The target was a DUF2442 domain-containing protein from Coriobacteriales.

Target sequence: MYFDVASVVANDDFTLSLVFEDGKSGIYDMKPLIGKGPWEHLASLSFFKTVSIDCGTAVWPGDIDIAPEELYENCIA

Starting minibinder sequence: RRRSALYNEIYNSFRDELYYWARQARSLRVTPRQARRLFFDEYPEYDEDDEEVNEALKEIAKDAFYEVRNQ

Backbone model:
């Protein structure tokens, strides 16, 4: 699957460093979403850094996630 | 080409709920994980470990992501 996330690292500036299963890499800026709706709790850097991969995308505790298509298309090399 | 009879069965019964969910967060939470949660809550008769069902749900989530975002 060319949208599946292979690795994710949460950075101190509230961005995600991503590598996808197809070898694409990039940085996705979570700041526009943080504190809003389902991403309300990501405003804590320590919580933001709990990110992991499940079902091919970035997931945080509390069933917080984001579409892999969004990450793939909108990350910046 | 990945649109099997199973894909169509699941899509036709599940589409309205998935698209309602998708509109709440402008597609940004349309993930295989959320599609699975919504589907198996509504249709517990399907096996949560069925590989073909889960693959269909993954494809359906991808399609819903783009359809709602591009409306």
């Amino acid at each position: 699957m060319y949208f599946d996330v292979a690795s994710v690292v949460a950075n101190d500036d509230f961005t995600l460093s991503l590598v996808f299963e197809d070898g694409k890499s990039g940085i996705y800026d979570m700041k526009p979403l943080i504190g809003k709706g389902p991403w309300e709790h990501l405003a804590s850097l320590s919580f933001f850094k709990t990110v992991s991969i499940d079902c091919g995308t970035a997931v945080w505790p509390g069933d917080i996630d984001i579409a892999p298509e969004e990450l793939y298309e909108n990350c910046i090399a | 080409r990945r649109r099997s009879a199973l894909y169509n069965e699941i899509y036709n019964s599940f589409r309205d709920e998935l698209y309602y969910w998708a509109r709440q967060a402008r597609s940004l939470r349309v993930t295989p994980r959320q599609a699975r949660r919504l589907f198996f809550d509504e249709y517990p008769e399907y096996d949560e470990d069925d590989e073909e069902v889960n693959e269909a749900l993954k494809e359906i989530a991808k399609d819903a992501f783009y359809e709602v975002r591009n409306q």

All structures and changes in binding described here were computed, not measured.

Carrying R29M+R33V+K62Y, the binder was predicted to be far weaker than its parent, the starting design. In the parent, Arg29 and Arg33 had formed salt bridges with a cluster of target aspartates (Asp54, Asp63 and Asp65), while Lys62 had rested against target Glu69. The variant could not be placed reliably, but losing both arginines plausibly left that acidic patch short of partners.

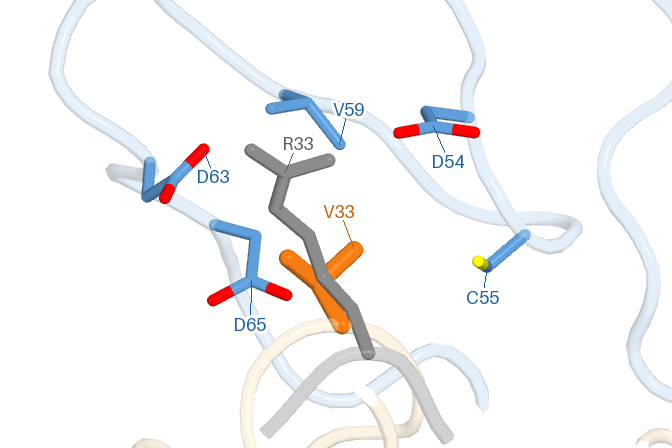
Binder edit R33V is shown with the old side chain in gray, the new in orange, and target residues including Asp54, Asp63 and Asp65 in blue. The close-ups each come from a single predicted structure, whose polar contacts are dashed; only those that persist from model to model count as bonds in the text.

The binder was next altered by R29N+V30S+K58L, and its predicted grip was greatly loosened. The parent's loop had laid Arg29 against target Pro38 and Trp39, with Val30 only grazing the surface, and Lys58 in helix 3 had paired with target Asp4. No dependable complex emerged to show which loss mattered.

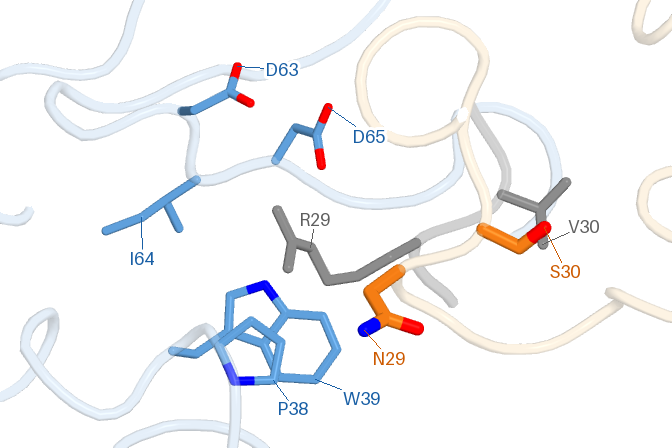
Binder edits R29N+V30S are shown with target Pro38, Trp39 and Asp65.

The V30L+K58E+K62R variant, set against the parent, was a far weaker binder in the prediction. Its placement was uncertain, although reversing the charge of binder Lys58 would be expected to turn attraction to target Asp4 into repulsion.

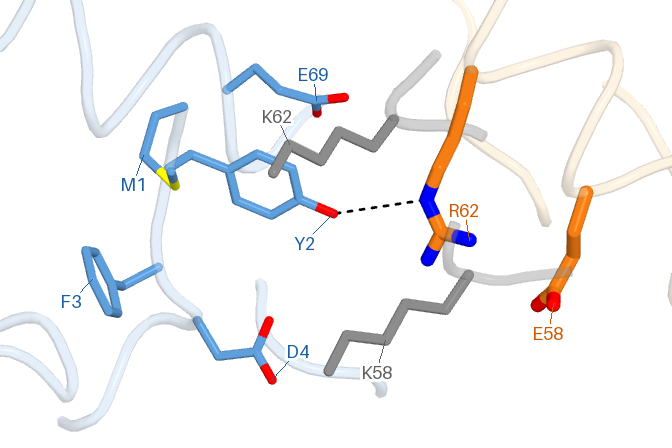
Binder edits K58E+K62R are shown with target Asp4 and Glu69.

With Q34Y+R37Y+Y66H, the binder was expected to be much weaker. In the parent, Gln34 and Arg37 of helix 2 had engaged the target's aspartate cluster, and Tyr66 had hydrogen-bonded to target Glu73. Two bulky rings may have suited the cluster poorly, but there was no trustworthy model to check.

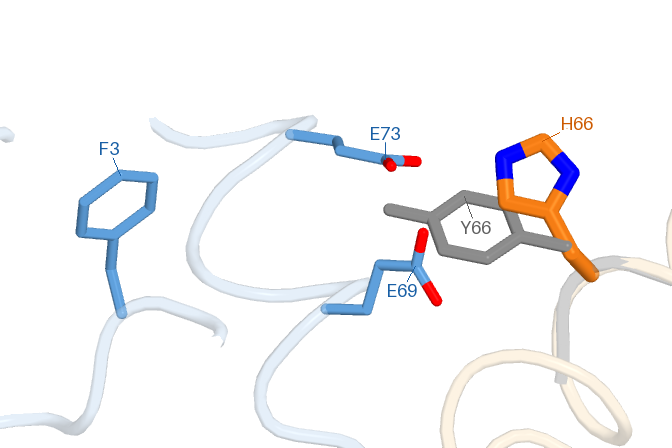
Binder edit Y66H is shown with target Phe3, Glu69 and Glu73.

The next step introduced R33V+F65Y, and the computed hold slackened sharply. Binder Phe65 had lain across target Ala67, Glu69 and Glu70, while binder Arg33 had bridged target Asp54 and Asp63. The new contacts were unresolved, but a short, uncharged valine could not have kept those salt bridges.

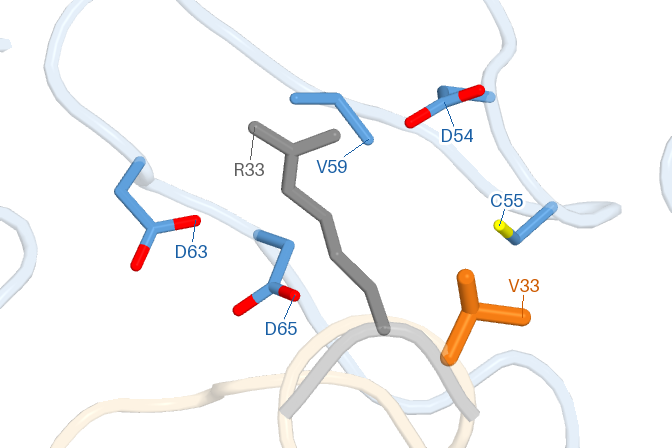
Binder edit R33V is overlaid on the parent's pose, with target Asp54 and Asp63.

The F65L+Y66K variant was predicted to bind more weakly than the parent. Both binder rings had rested against target Glu69, and Tyr66 had also reached target Glu73. Although no reliable structure resulted, the outcome suggested that added positive charge could not replace aromatic surface, even among glutamates.

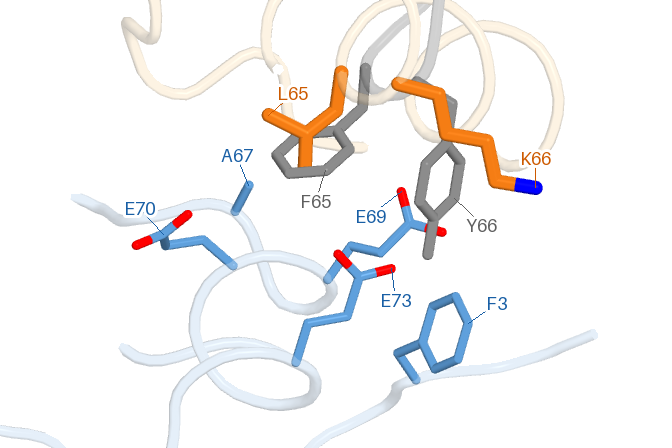
Binder edits F65L+Y66K are shown with target Glu69, Glu70 and Glu73.

Carrying R29M+E59D+K62Y, the binder was predicted to be stronger, and it became the parent. Where binder Lys62 had touched only target Glu69, Tyr62 also lay against target Tyr2, Phe3 and Pro68, and hydrogen-bonded to Asp4 and the Phe3 backbone. A ring tipped with a hydroxyl seemed well suited to this partly aromatic, partly polar site. Binder Asp59 contacted and hydrogen-bonded to target Tyr2, whereas the longer glutamate had found no steady partner.

Binder Met29 kept the contact with target Pro38 and Trp39 but gave up the arginine's polar bonds. Nearby, binder Arg37 lost its salt bridge to target Asp63, and binder Gln34 switched to that aspartate's backbone. No edit could be credited alone, but R29M+K62Y, also present in the first step, was evidently acceptable in this company.

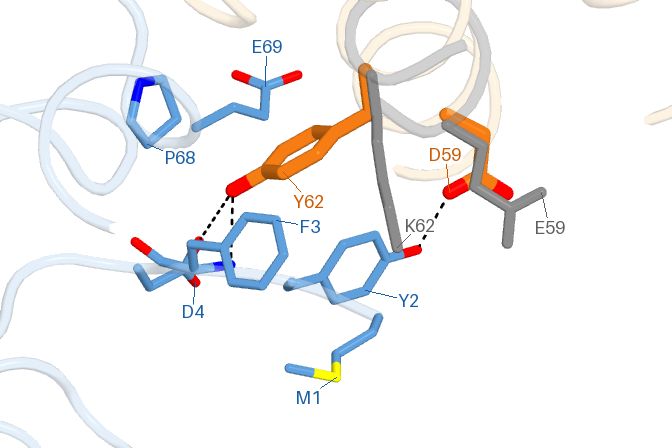
Binder edits E59D+K62Y are shown with target Tyr2, Phe3, Asp4 and Pro68.

The new parent was altered by R33V+A35V+F65Y, which greatly loosened its modelled grip. Binder Ala35 had made no lasting target contact, and the variant found no convincing position. The lost Arg33 salt bridges were again a likely cause.

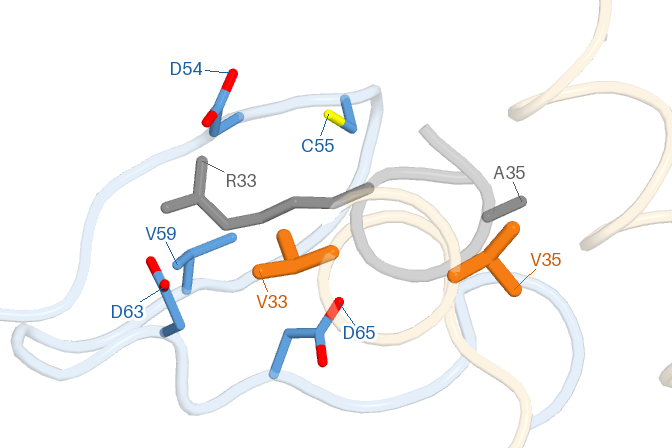
Binder edits R33V+A35V are shown with target Asp54, Val59 and Asp63.

Compared with the parent, the D16E+R33V variant was computed to bind far more weakly. Its contacts could not be assigned. Because D16E was a conservative edit at a helix 1 position with no steady target contact, suspicion fell mainly on R33V.

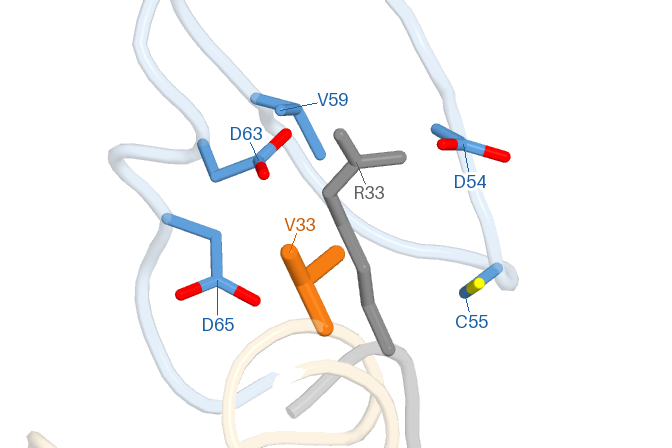
Binder edit R33V is shown with target Asp54, Cys55 and Asp63.

Bearing R33V+F65Y, now on the new parent, the binder was again predicted to be far weaker. No clear binding arrangement appeared, suggesting that the contacts of binder Asp59 and Tyr62 could not compensate for this pair.

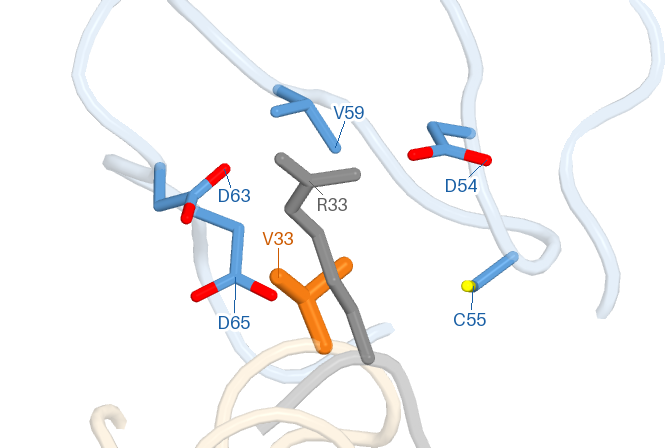
Binder edit R33V is shown with target Asp54, Asp63 and Asp65.

The following step made L28T+R33V+F65Y, and predicted binding fell steeply. Here the contacts could be read. Binder Val33 touched target Val59, Asp63 and Asp65 and hydrogen-bonded through its backbone to Asp65, but both salt bridges were gone. Binder Thr28 retained only target Trp39, losing among other contacts the backbone bond to Ala67, and binder Tyr65 missed target Glu70. The binder's unedited Met29 and Gln34 also lost target Trp39 and Asp65, respectively, so the disturbance seemed to spread despite some new packing elsewhere.

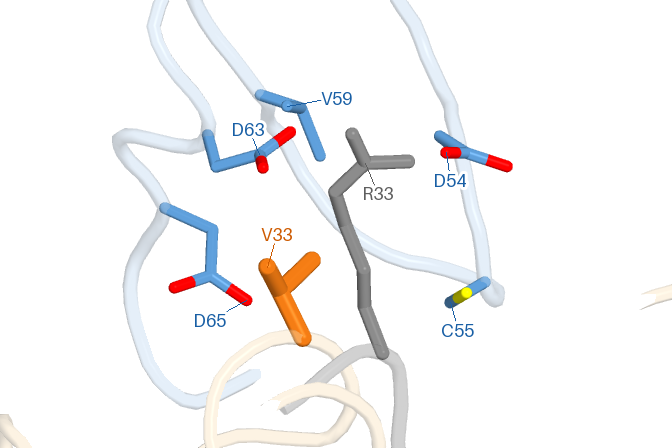
Binder edit R33V is shown with target Val59, Asp63 and Asp65.

The R33E+E55F variant had far lower predicted affinity than the parent. Binder Glu55 had merely brushed target Tyr2, whereas R33E put a negative charge where arginine had paired with target Asp54 and Asp63. Repulsion was a reasonable inference, though the complex remained undefined.

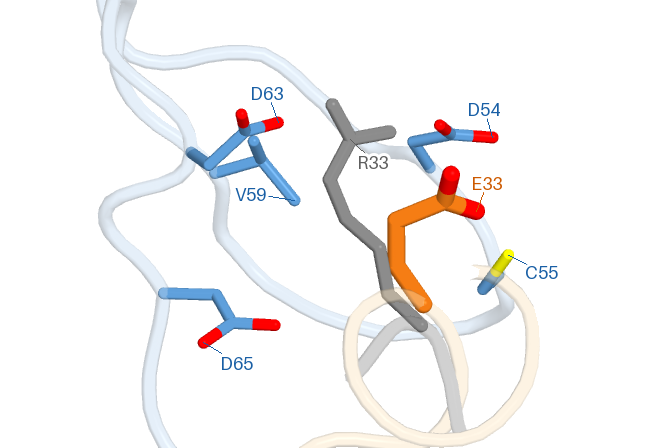
Binder edit R33E is overlaid on the parent's pose, with target Asp54 and Asp63.

Carrying S27D+L28F+R33Q, the binder was expected to hold much more weakly. Binder Ser27 had lacked a steady partner, while Leu28 had nestled against the target's Leu33, Trp39 and Glu70. Without a credible model, crowding by phenylalanine and neutral glutamine's inability to form salt bridges both remained possible explanations.

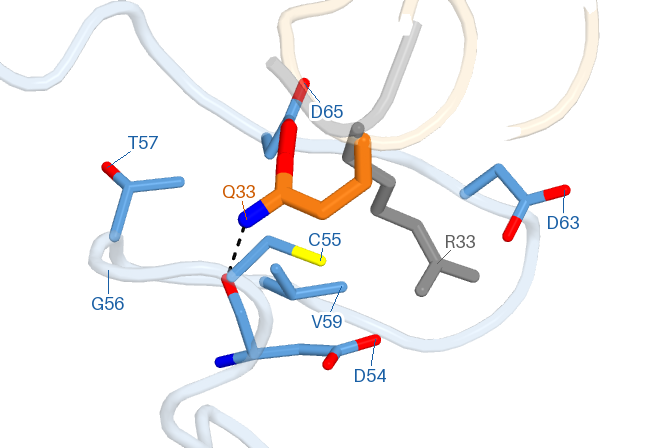
Binder edit R33Q is shown with target Asp54, Cys55 and Asp63.

The binder was then altered by M29F+F65Y, and its computed grip became far looser. Flexible Met29 of the binder had fitted against target Pro38 and Trp39, where a rigid ring may have fitted badly. The placement was unreliable, however, and F65Y could have contributed.

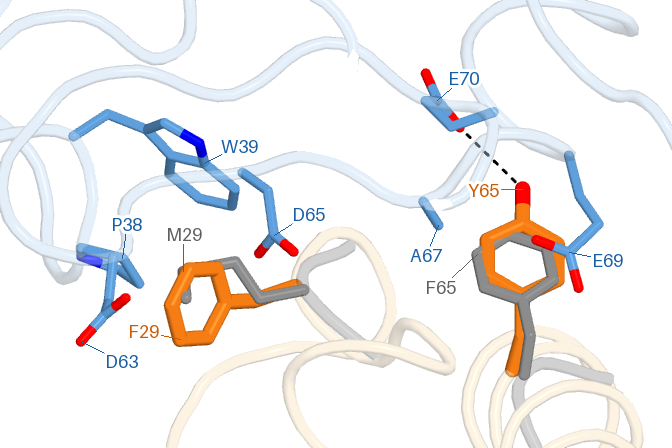
Binder edits M29F+F65Y are shown with target Pro38, Trp39 and Glu70.

The L28T+F65Y variant, set against the parent, was a stronger binder in the prediction and was carried forward. Binder Tyr65 preserved the ring's contacts with target Ala67, Glu69 and Glu70 and added a hydrogen bond to Glu70. Binder Thr28 gave up target Leu33 but kept Trp39, Glu70 and the backbone bond to Ala67, while binder Gln34 lost its packing against target Asp65. The new hydroxyl on the ring may have supplied the gain, although neither edit was tested alone. This variant differed from L28T+R33V+F65Y only in keeping Arg33, which isolated the large predicted cost of R33V.

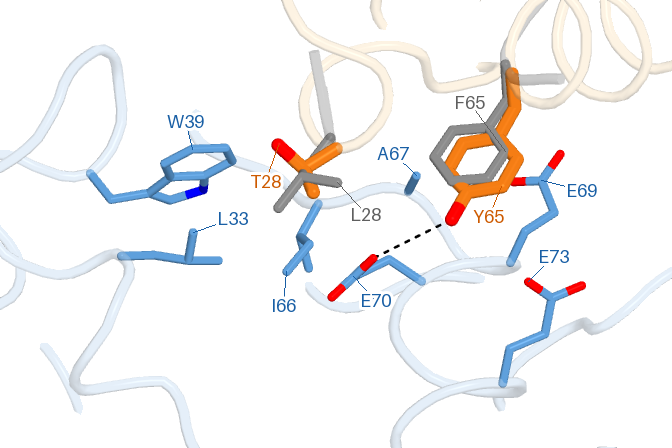
Binder edits L28T+F65Y are shown with target Trp39, Ala67 and Glu70.

With T28L+P32L, the binder was predicted to be far weaker than this new parent. Binder Pro32, at the start of helix 2, had touched target Pro68. The variant's position was uncertain, but leucine had served at position 28 before, so losing proline's contact or backbone rigidity seemed the likelier cause.

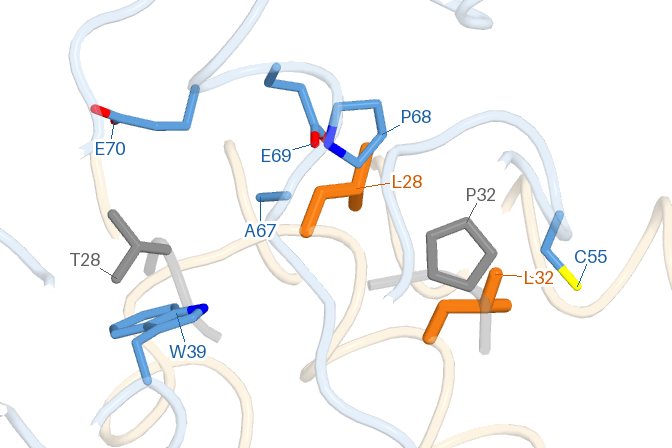
Binder edits T28L+P32L are overlaid on the parent's pose, with target Trp39 and Pro68.

Another step introduced M29I+Y65V, greatly weakening the modelled hold. No dependable contacts emerged. Valine lacked both the ring and the hydroxyl that binder Tyr65 had offered target Glu70, and branched isoleucine may have fitted target Pro38 and Trp39 less well than methionine.

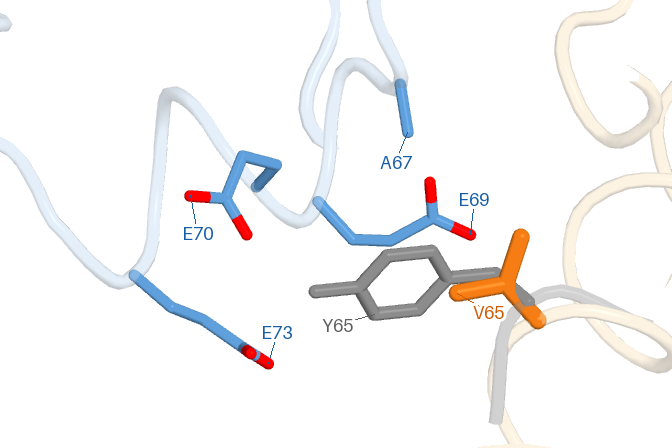
Binder edit Y65V is overlaid on the parent's pose, with target Ala67, Glu69 and Glu70.

The T31F+Y62R variant was computed to bind far more weakly than the parent. Binder Thr31 had lain along target Asp65, Ile66 and Ala67, hydrogen-bonding to Asp65. Phenylalanine added bulk without a hydroxyl, while Y62R removed the ring beside target Tyr2 and Phe3. Either could have been responsible, and the uncertain model did not distinguish them.

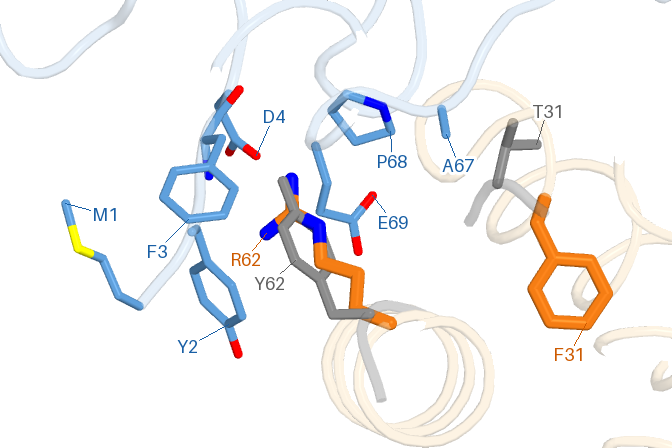
Binder edits T31F+Y62R are overlaid on the parent's pose, with target Tyr2, Phe3 and Ala67.

The best design therefore carried L28T+R29M+E59D+K62Y+F65Y. It was predicted to bind far better than the starting design, through a confidently modelled interface.

Final sequence: RRRSALYNEIYNSFRDELYYWARQARSTMVTPRQARRLFFDEYPEYDEDDEEVNEALKDIAYDAYYEVRNQ

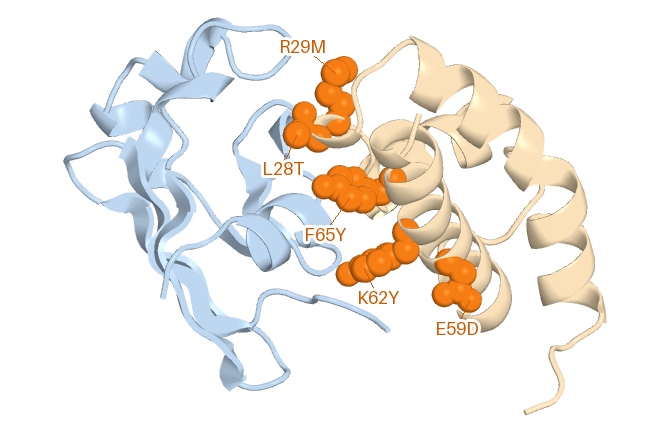
The whole final complex is shown with the target in pale blue, the binder in pale orange, and side chains that differ from the start as orange spheres.

Against this target, the predictions favored a binder with arginine at position 33, pairing with target Asp54 and Asp63, supported by hydrogen bonds from binder Thr31 and Gln34 to target Asp65. Nearby, they favored a compact residue at binder position 28 that kept the backbone bond to target Ala67, a flexible methionine at 29 against target Pro38 and Trp39, and proline at 32. Along helix 3, they favored tyrosines at 62, 65 and 66, each combining ring packing with a hydrogen bond to a target acid (Asp4, Glu70 and Glu73, respectively). Around these, binder Asp59 engaged target Tyr2, and binder Lys58 and Arg69 formed salt bridges with target Asp4 and Glu73.

The clearest thing to avoid was replacing binder Arg33. On the less certain evidence of combined edits, the predictions also disfavored adding bulky rings to the loop, removing the aromatic rings at 62, 65 or 66, and giving up Pro32 or the positive charge at 58.